User: The target is a CENP-V/GFA domain-containing protein from leotiomyceta.

Target sequence: MEGTCLCGAVTVTINDSELFSRPRGHLCHCLNCRKTASSAFGSNLAIESEKVTIKGAENMNVYADYDTTSGKCVRRHFCKTCGNPIQSIAEAYPGKTILKMGIFEKVMTPEWESFVKDRHPWISGLEGAVQFKAESGGEKV

Starting antibody Fv, numbered sequentially along each chain: VH: EVQLVESGGGLVQPGGSLRLSCAASGFIFRKSVMTWVRQAPGKGLEWVSVINLKGRAYYADSVKGRFTISRHNSKNTLFLQMNSLRAEDTAVYYCARRHNSIEPGVWGQGTTVTVSS VL: DIQMTQSPSSLSASVGDRVTITCRASQSIDDGLNWYQQKPGKAPKLLIFAAYVLDTGAPSRFSGSGSGTDFTLTISSLQPEDFATYYCQQDLYSGSITFGQGTKLEIK

Folding the sequences together gives this model.
């Protein structure tokens, strides 16, 4: 599955034959994910970096974000030409990349939502998705 | 015009103590992760300590239990309290901000600590 | 602590040469690898952060690549001012921000 930034300078390919048969995406309602996505929530896929190929990586810039809930760094990659968010590399998710799914035409159904305590009250929880109050894998609601 | 200025280095006997200071300007200090890095004469770079935005500190094994990193956000100042000093602590000590892409990667000029009888 | 091993320890090259320096981490550090240049008597200068992003003050002849455990710094056409010692640094994990042992580059 292939996605591109707005200007086409960065192309991301997900090399996973089970991507739609075993979905593992999530929505994140924390403020940093809303800012990064410029949206009411972030749409993410945490996937092994070895399954991801990026063409045009030299056209990305990186913001090292240390102001996170855990205090752990999140490196936020974006296209330096059009500003489109591409991926995040997080200290908390070693060996994985967190793809920003807005660059893909098709997005698999998310399996969970994180930081639902910060969800806008006009947004309903996604049916069938696990609802975490804050960080993924933490307290459920 | 990001600046980091170290001070407090000097000559000290083994077992002694020193406190290094780093005055910071030109950036939002309270939102920065700050580090100490040292370099012994003729040797490579060795990280010493790091303190995050929330005041959590981490130390290299070689200094753990003897050195304490701290920060005073309202005064834009980073500190390194060095106790039980040893000859192998002799080095130039640099203050540095952990880099992000928005601001230039800047180190201080260093302050020299010499531990000898 | 995460061990950072640079190769080679030193090298000599001529002006105009393409130079490659490698760095290996003892465990995966994703993209959390920085490269520094240090000249004698000076503080280190950041060249590359996040494995591949060129710092604003660094010449375009410098580039970085790699992820996980294996990383490369490349100087596409060596200049006389590139005589220096180069260090890689792990910058992913907060509790072990370690440097490689350094690579001394001498220009003939």
């Amino acid at each position: 599955m292939e996605g591109t930034c707005l200007c086409g300078a960065v192309t991301v390919t997900i090399n996973d034959s089970e991507l739609f048969s075993r979905p593992r995406g999530h929505l994140c309602h924390c403020l940093n994910c809303r800012k990064t996505a410029s949206s009411a929530f972030g749409s993410n896929l945490a996937i092994e970096s070895e399954k991801v190929t990026i063409k045009g990586a030299e056209n990305m810039n990186v913001y090292a974000d240390y102001d996170t809930t855990s205090g752990k760094c999140v490196r936020r990659h974006f296209c330096k030409t059009c500003g489109n968010p591409i991926q995040s590399i997080a200290e908390a998710y070693p060996g994985k990349t967190i793809l920003k799914m807005g660059i893909f035409e098709k997005v698999m159904t998310p399996e969970w939502e994180s930081f639902v305590k910060d969800r806008h009250p006009w947004i309903s929880g996604l049916e069938g998705a696990v609802q975490f109050k804050a960080e993924s894998g933490g307290e459920k609601v | 015009e990001v600046q980091l200025v170290e001070s407090g280095g000097g000559l000290v006997q083994p077992g002694g103590s020193l406190r290094l200071s780093c005055a910071a300007s030109g950036f939002i200090f309270r939102k920065s992760v700050m580090t100490w890095v040292r370099q012994a004469p003729g040797k490579g770079l060795e990280w010493v300590s790091v303190i995050n935005l929330k005041g959590r500190a981490y130390y290299a094994d070689s200094v753990k239990g003897r050195f304490t990193i701290s920060r005073h956000n309202s005064k834009n100042t980073l500190f390194l309290q060095m106790n039980s000093l040893r000859a192998e602590d002799t080095a130039v000590y640099y203050c540095a901000r952990r880099h992000n892409s928005i601001e230039p990667g800047v180190w201080g000029q260093g302050t020299t600590v010499t531990v000898s009888s | 602590d995460i061990q950072m091993t640079q190769s080679p320890s030193s090298l000599s090259a001529s002006v105009g040469d393409r130079v490659t320096i490698t760095c290996r981490a003892s465990q995966s550090i994703d993209d959390g690898l920085n490269w520094y240049q240090q000249k004698p008597g000076k503080a280190p200068k950041l060249l590359i952060f996040a494995a591949y992003v060129l710092d604003t003050g660094a010449p375009s002849r410098f580039s970085g690549s790699g992820s996980g455990t294996d990383f490369t710094l490349t100087i596409s056409s060596l200049q006389p001012e590139d005589f220096a010692t180069y260090y890689c640094q792990q910058d992913l994990y907060s509790g072990s921000i370690t440097f490689g042992q350094g690579t001394k580059l001498e220009i003939k």

Advisor: All structures and binding effects here come from computer modelling, not measurement.

User: The first step is heavy V33M + heavy H99Y + light S94N. Val33 rests against target Tyr66, the His99 backbone hydrogen-bonds to that tyrosine, and Ser94 bonds to target Glu91. What happens?

Advisor: The combination is predicted to weaken binding greatly. No reliable bound arrangement emerges. Larger side chains may crowd Tyr66, but no substitution can be singled out.

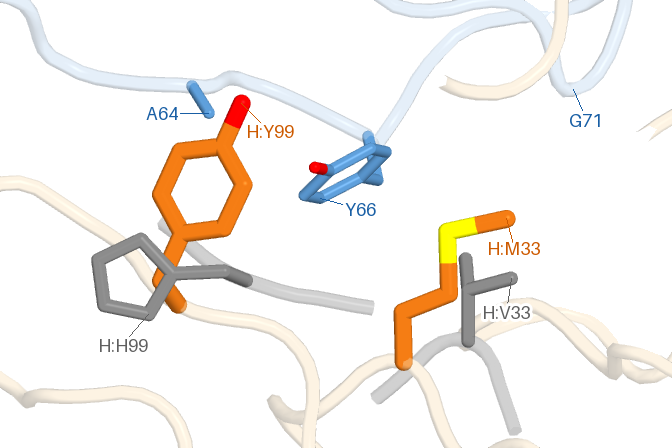
Heavy H99Y + V33M near target Ala64, Tyr66 and Gly71, with old side chains gray, new ones orange and target residues blue. Only one of the repeated predictions is pictured each time, with dashes for its possible hydrogen bonds; some don't hold up in repeat predictions, and the text doesn't count them.

User: What about light D30Y + Y52Q + S94N? Asp30 touches target Ile89 and hydrogen-bonds to the Gly95 backbone. Tyr52 lies against target Met60 and bonds to His77, while Ser94 holds Glu91.

Advisor: Again, predicted binding weakens sharply, and the antibody's placement is uncertain. Changing three hydrogen-bonding residues together may disturb too many anchors.

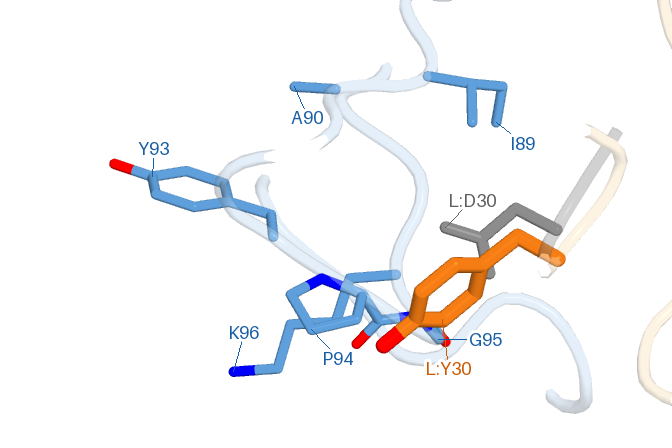
Light D30Y, overlaid on the parent's pose, near target Ile89, Tyr93 and Gly95.

User: Next is heavy H99M + light Y93N, whose original residues contact target Tyr66 and Glu91, respectively.

Advisor: This pair is predicted to weaken binding. Met99 only grazes target Ala64 and Tyr66, and Asn93 scarcely reaches Glu91. Light Asp91 also loses its backbone bond to target Arg75, and light Leu92 leaves Glu91, suggesting that both CDR3 loops loosen.

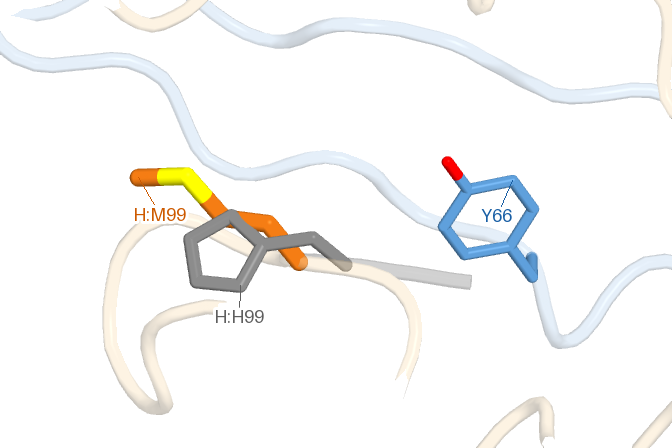
Heavy H99M beside target Tyr66.

User: And heavy N100L + light Y52F + light Y93L? Asn100 sits against target Tyr63 and Ala64, Tyr52 against Met60 and His77, and Tyr93 against Glu91.

Advisor: The model predicts much weaker binding and finds no dependable pose. Phenylalanine lacks the hydroxyl that could bond to His77, though either leucine might also be responsible.

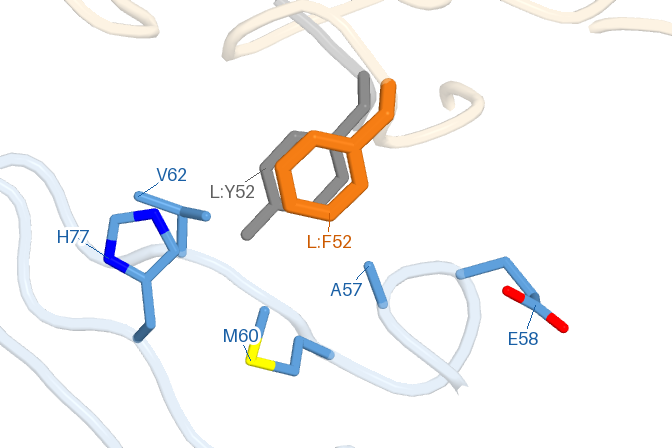
Light Y52F near target Met60, Val62 and His77.

User: How does heavy L53R + light D30T + light Y93V fare? Leu53 touches target Tyr66 and Asp67, Asp30 meets Ile89 and Gly95, and Tyr93 meets Glu91.

Advisor: It is expected to weaken binding severely. With no trustworthy complex to inspect, the cause remains unclear.

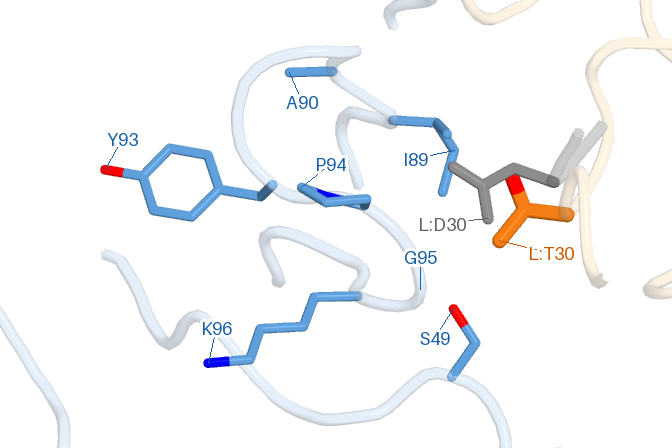
Light D30T near target Ile89, Pro94 and Gly95.

User: Now heavy L53M + heavy K54H + light L92R. Leu53 lies on target Tyr66 and Asp67, Lys54 skims Thr68, Thr69 and Gly71, and Leu92 touches Glu91.

Advisor: Predicted binding is essentially unchanged, so the parent stays. Met53 keeps the Tyr66 contact, His54 bonds to Asp67, and Arg92 bonds to the target Ala90 backbone while touching Glu91. These gains may be offset by heavy His99 and Ser101 losing their bonds to target Tyr66 and Val62.

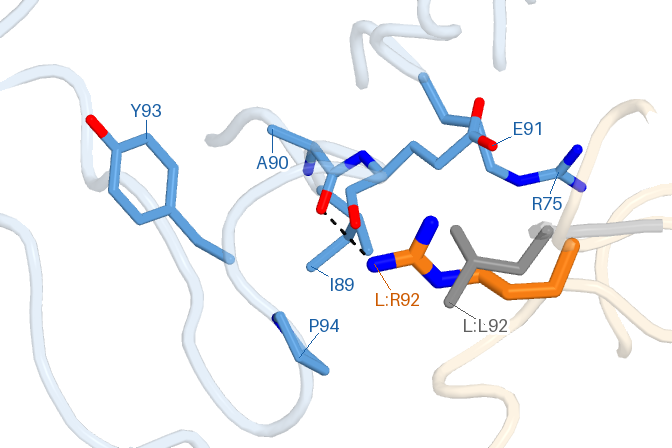
Light L92R near target Arg75, Ala90 and Glu91.

User: What does heavy V33F do alone, replacing the CDR-H1 valine against target Tyr66?

Advisor: It is predicted to weaken binding, and the pose becomes unreliable. The space beside Tyr66 is probably too tight for another aromatic ring.

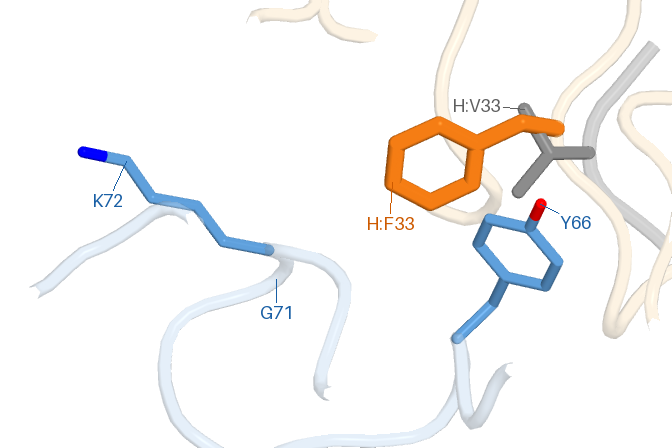
Heavy V33F near target Tyr66, Gly71 and Lys72.

User: And heavy V33P, at that same contact with target Tyr66?

Advisor: Proline is predicted to strengthen binding, and this design becomes the parent. Pro33 still rests on Tyr66. Nearby, heavy Lys31 gains a salt bridge to target Asp67, heavy Lys54 meets Gly71, and heavy Ser101 bonds to Asn61. The compact ring may restrain the backbone in a shape that seats these neighbours better.

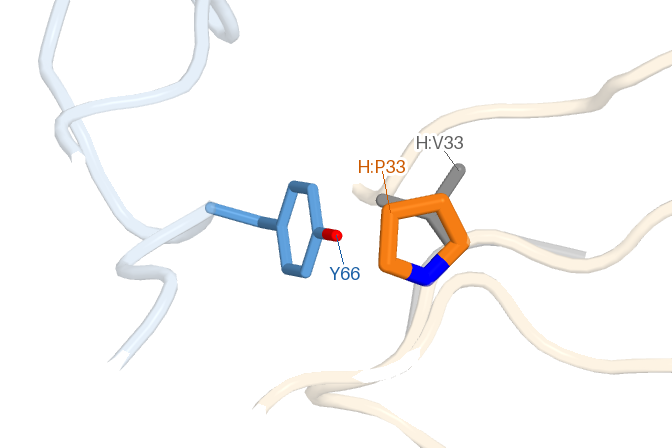
Heavy V33P beside target Tyr66.

User: From there, take heavy P33L + light Y52F + light V53T. Pro33 contacts target Tyr66. Tyr52 touches target Ala57, Met60 and Val62 and bonds to His77, while Val53 lies against Asn61 and Val62.

Advisor: A large weakening is predicted, with no credible docking. Leucine may crowd position 33, as phenylalanine seemed to, and the Tyr52 hydroxyl is gone too. Their effects cannot be separated from the threonine's.

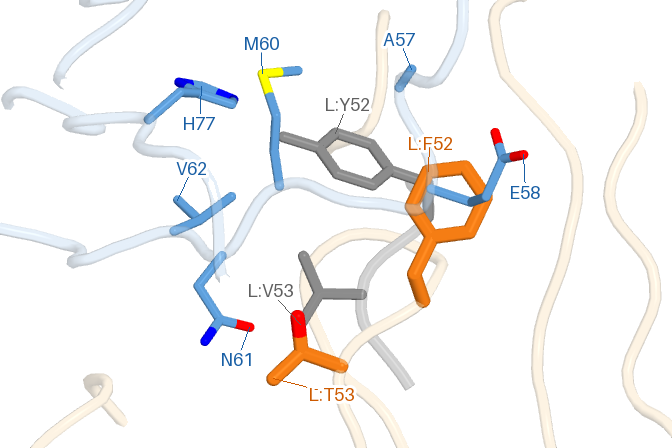
Light Y52F + V53T near target Met60, Asn61, Val62 and His77.

User: What about light A50F? This CDR-L2 alanine touches target Val62.

Advisor: The substitution is predicted to weaken binding. Phe50 reaches target Val62, Arg75, His77 and Ile89, but light Asp31 loses its bond to His77, and light Phe49 and Tyr52 lose contact with Ala64 and Val62, respectively. The ring seems to gain contacts by displacing better ones.

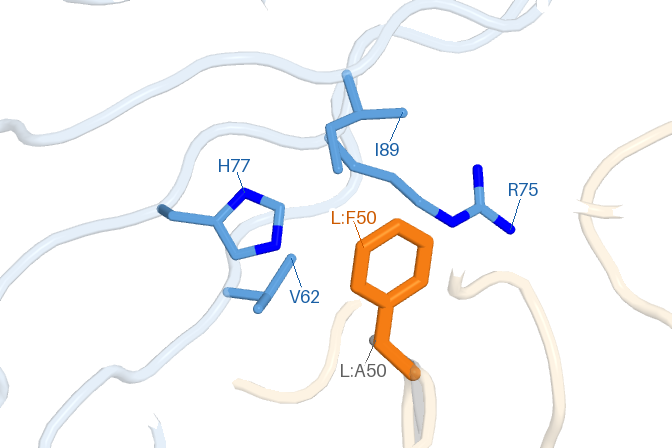
Light A50F among target Val62, Arg75, His77 and Ile89.

User: Next comes heavy K54Y + heavy I102V + light F49M. Lys54 touches target Thr69 and Gly71, Ile102 touches Tyr63, and the framework residue Phe49 covers Val62 and Ala64.

Advisor: Modelled binding weakens. Tyr54 bonds to target Asp67 and touches Gly71, and Val102 retains Tyr63, but Met49 hardly reaches Ala64. Light Tyr52 also leaves Val62. Poorer coverage of that target strand is a plausible cause.

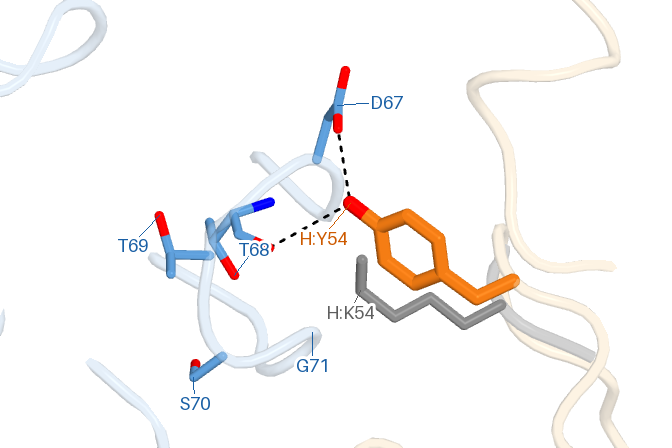
Heavy K54Y near target Asp67, Thr69 and Gly71.

User: What if heavy I102V comes with light L92Q? The old residues contact target Tyr63 and Glu91, respectively.

Advisor: Together they are predicted to strengthen binding, and both enter the parent. Val102 stays on Tyr63, Gln92 hydrogen-bonds to target Arg75, and light Tyr93 regains contact with Glu91. An amide plausibly suits this charged patch better than leucine, though neither substitution is tested alone on this parent.

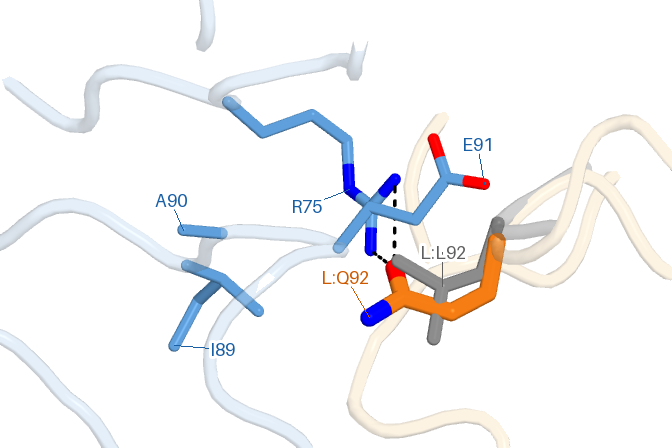
Light L92Q near target Arg75, Ala90 and Glu91.

User: Then heavy H99R + heavy S101G + light G95T? His99 bonds through its backbone to target Tyr66, Ser101 bonds to Asn61 and the Val62 backbone, and light Gly95 has no lasting target contact.

Advisor: This step is predicted to strengthen binding, so all three carry forward. Arg99 takes over the bonds to Asn61 and Val62, while Gly101 pairs backbone to backbone with target Ala64, replacing heavy Asn100 there. Heavy Arg98 gains a bond to Tyr66 and heavy Val102 reaches target Phe78, although heavy Lys31 loses its salt bridge. Light Thr95 makes no consistent contact. Arginine's reach and glycine's flexibility may let CDR-H3 fit the strand better, but the credit cannot be divided.

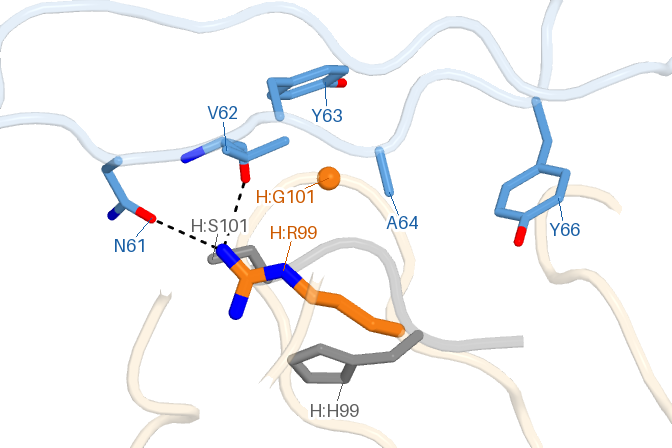
Heavy H99R + S101G along target Asn61, Val62, Tyr63, Ala64 and Tyr66.

User: How about heavy K54H + heavy V102I + light F49Y? Lys54 touches target Thr69, Val102 sits against Tyr63 and Phe78, and Phe49 meets Val62, Ala64 and Arg75.

Advisor: The prediction is for weaker binding. His54 bonds to the target Thr68 backbone and Tyr49 to Asn61, but Tyr49 keeps only Val62 of its former partners. Ile102 leaves Tyr63 and merely brushes Phe78. The new bonds apparently do not repay the lost packing.

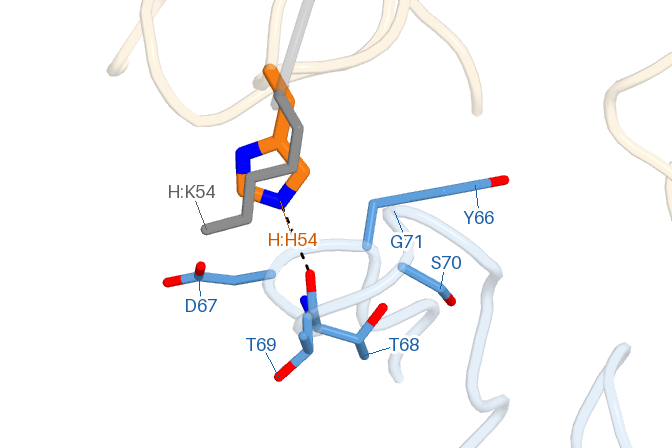
Heavy K54H near target Asp67, Thr68 and Thr69.

User: And heavy N100V? Asn100 now only skims target Ala64 and Tyr66.

Advisor: Predicted binding holds about level, and the parent is kept. Valine makes the same faint contacts, so this side chain probably contributes little now. Heavy Leu53 and Lys54 lose contact with target Asp67 and Thr69 at no evident cost.

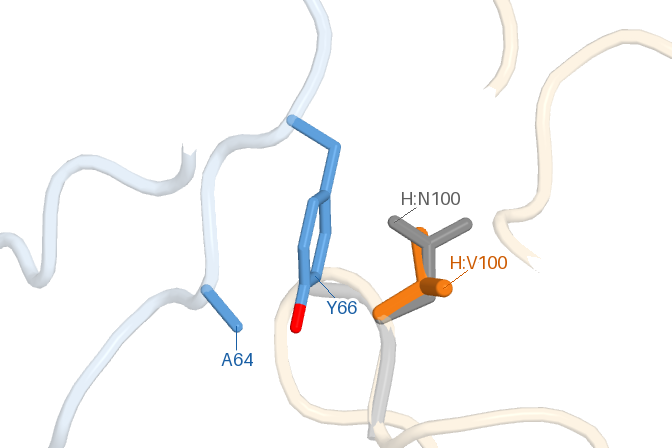
Heavy N100V near target Ala64 and Tyr66.

User: Which design is best overall?

Advisor: The one carrying heavy V33P + H99R + S101G + I102V and light L92Q + G95T. It has a confidently modelled interface and is predicted to bind far more strongly than the starting antibody.

Final sequence: VH: EVQLVESGGGLVQPGGSLRLSCAASGFIFRKSPMTWVRQAPGKGLEWVSVINLKGRAYYADSVKGRFTISRHNSKNTLFLQMNSLRAEDTAVYYCARRRNGVEPGVWGQGTTVTVSS VL: DIQMTQSPSSLSASVGDRVTITCRASQSIDDGLNWYQQKPGKAPKLLIFAAYVLDTGAPSRFSGSGSGTDFTLTISSLQPEDFATYYCQQDQYSTSITFGQGTKLEIK

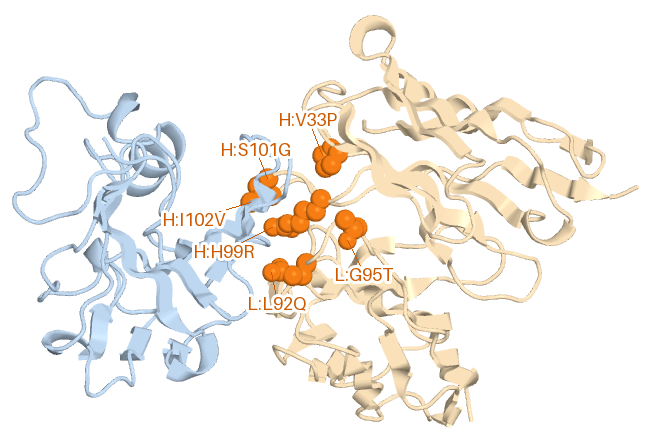
The whole final complex, with the target pale blue, the binder pale orange and side chains that differ from the start as orange spheres.

User: What does this target want from a binder?

Advisor: On the heavy chain, the predictions favor compact Pro33 against target Tyr66, supported by Leu53 and Arg98. Along target Asn61 to Ala64, they favor a long hydrogen-bond donor at heavy 99 together with glycine at 101, and a modest hydrophobic residue at 102 for target Tyr63 and Phe78.

On the light chain, they favor Phe49 and small Ala50 over target Val62, Asp31 and Tyr52 bonding to target His77, and a polar amide at 92 facing target Arg75. Light Asp30 bonds to the target Gly95 backbone, while light Tyr93 and Ser94 hold target Glu91. Keeping light 30, 52, 93 and 94 looks prudent, though they change only in combinations.

The predictions argue against bulk at heavy 33 or light 50, and against adding contacts at the expense of existing packing and hydrogen bonds.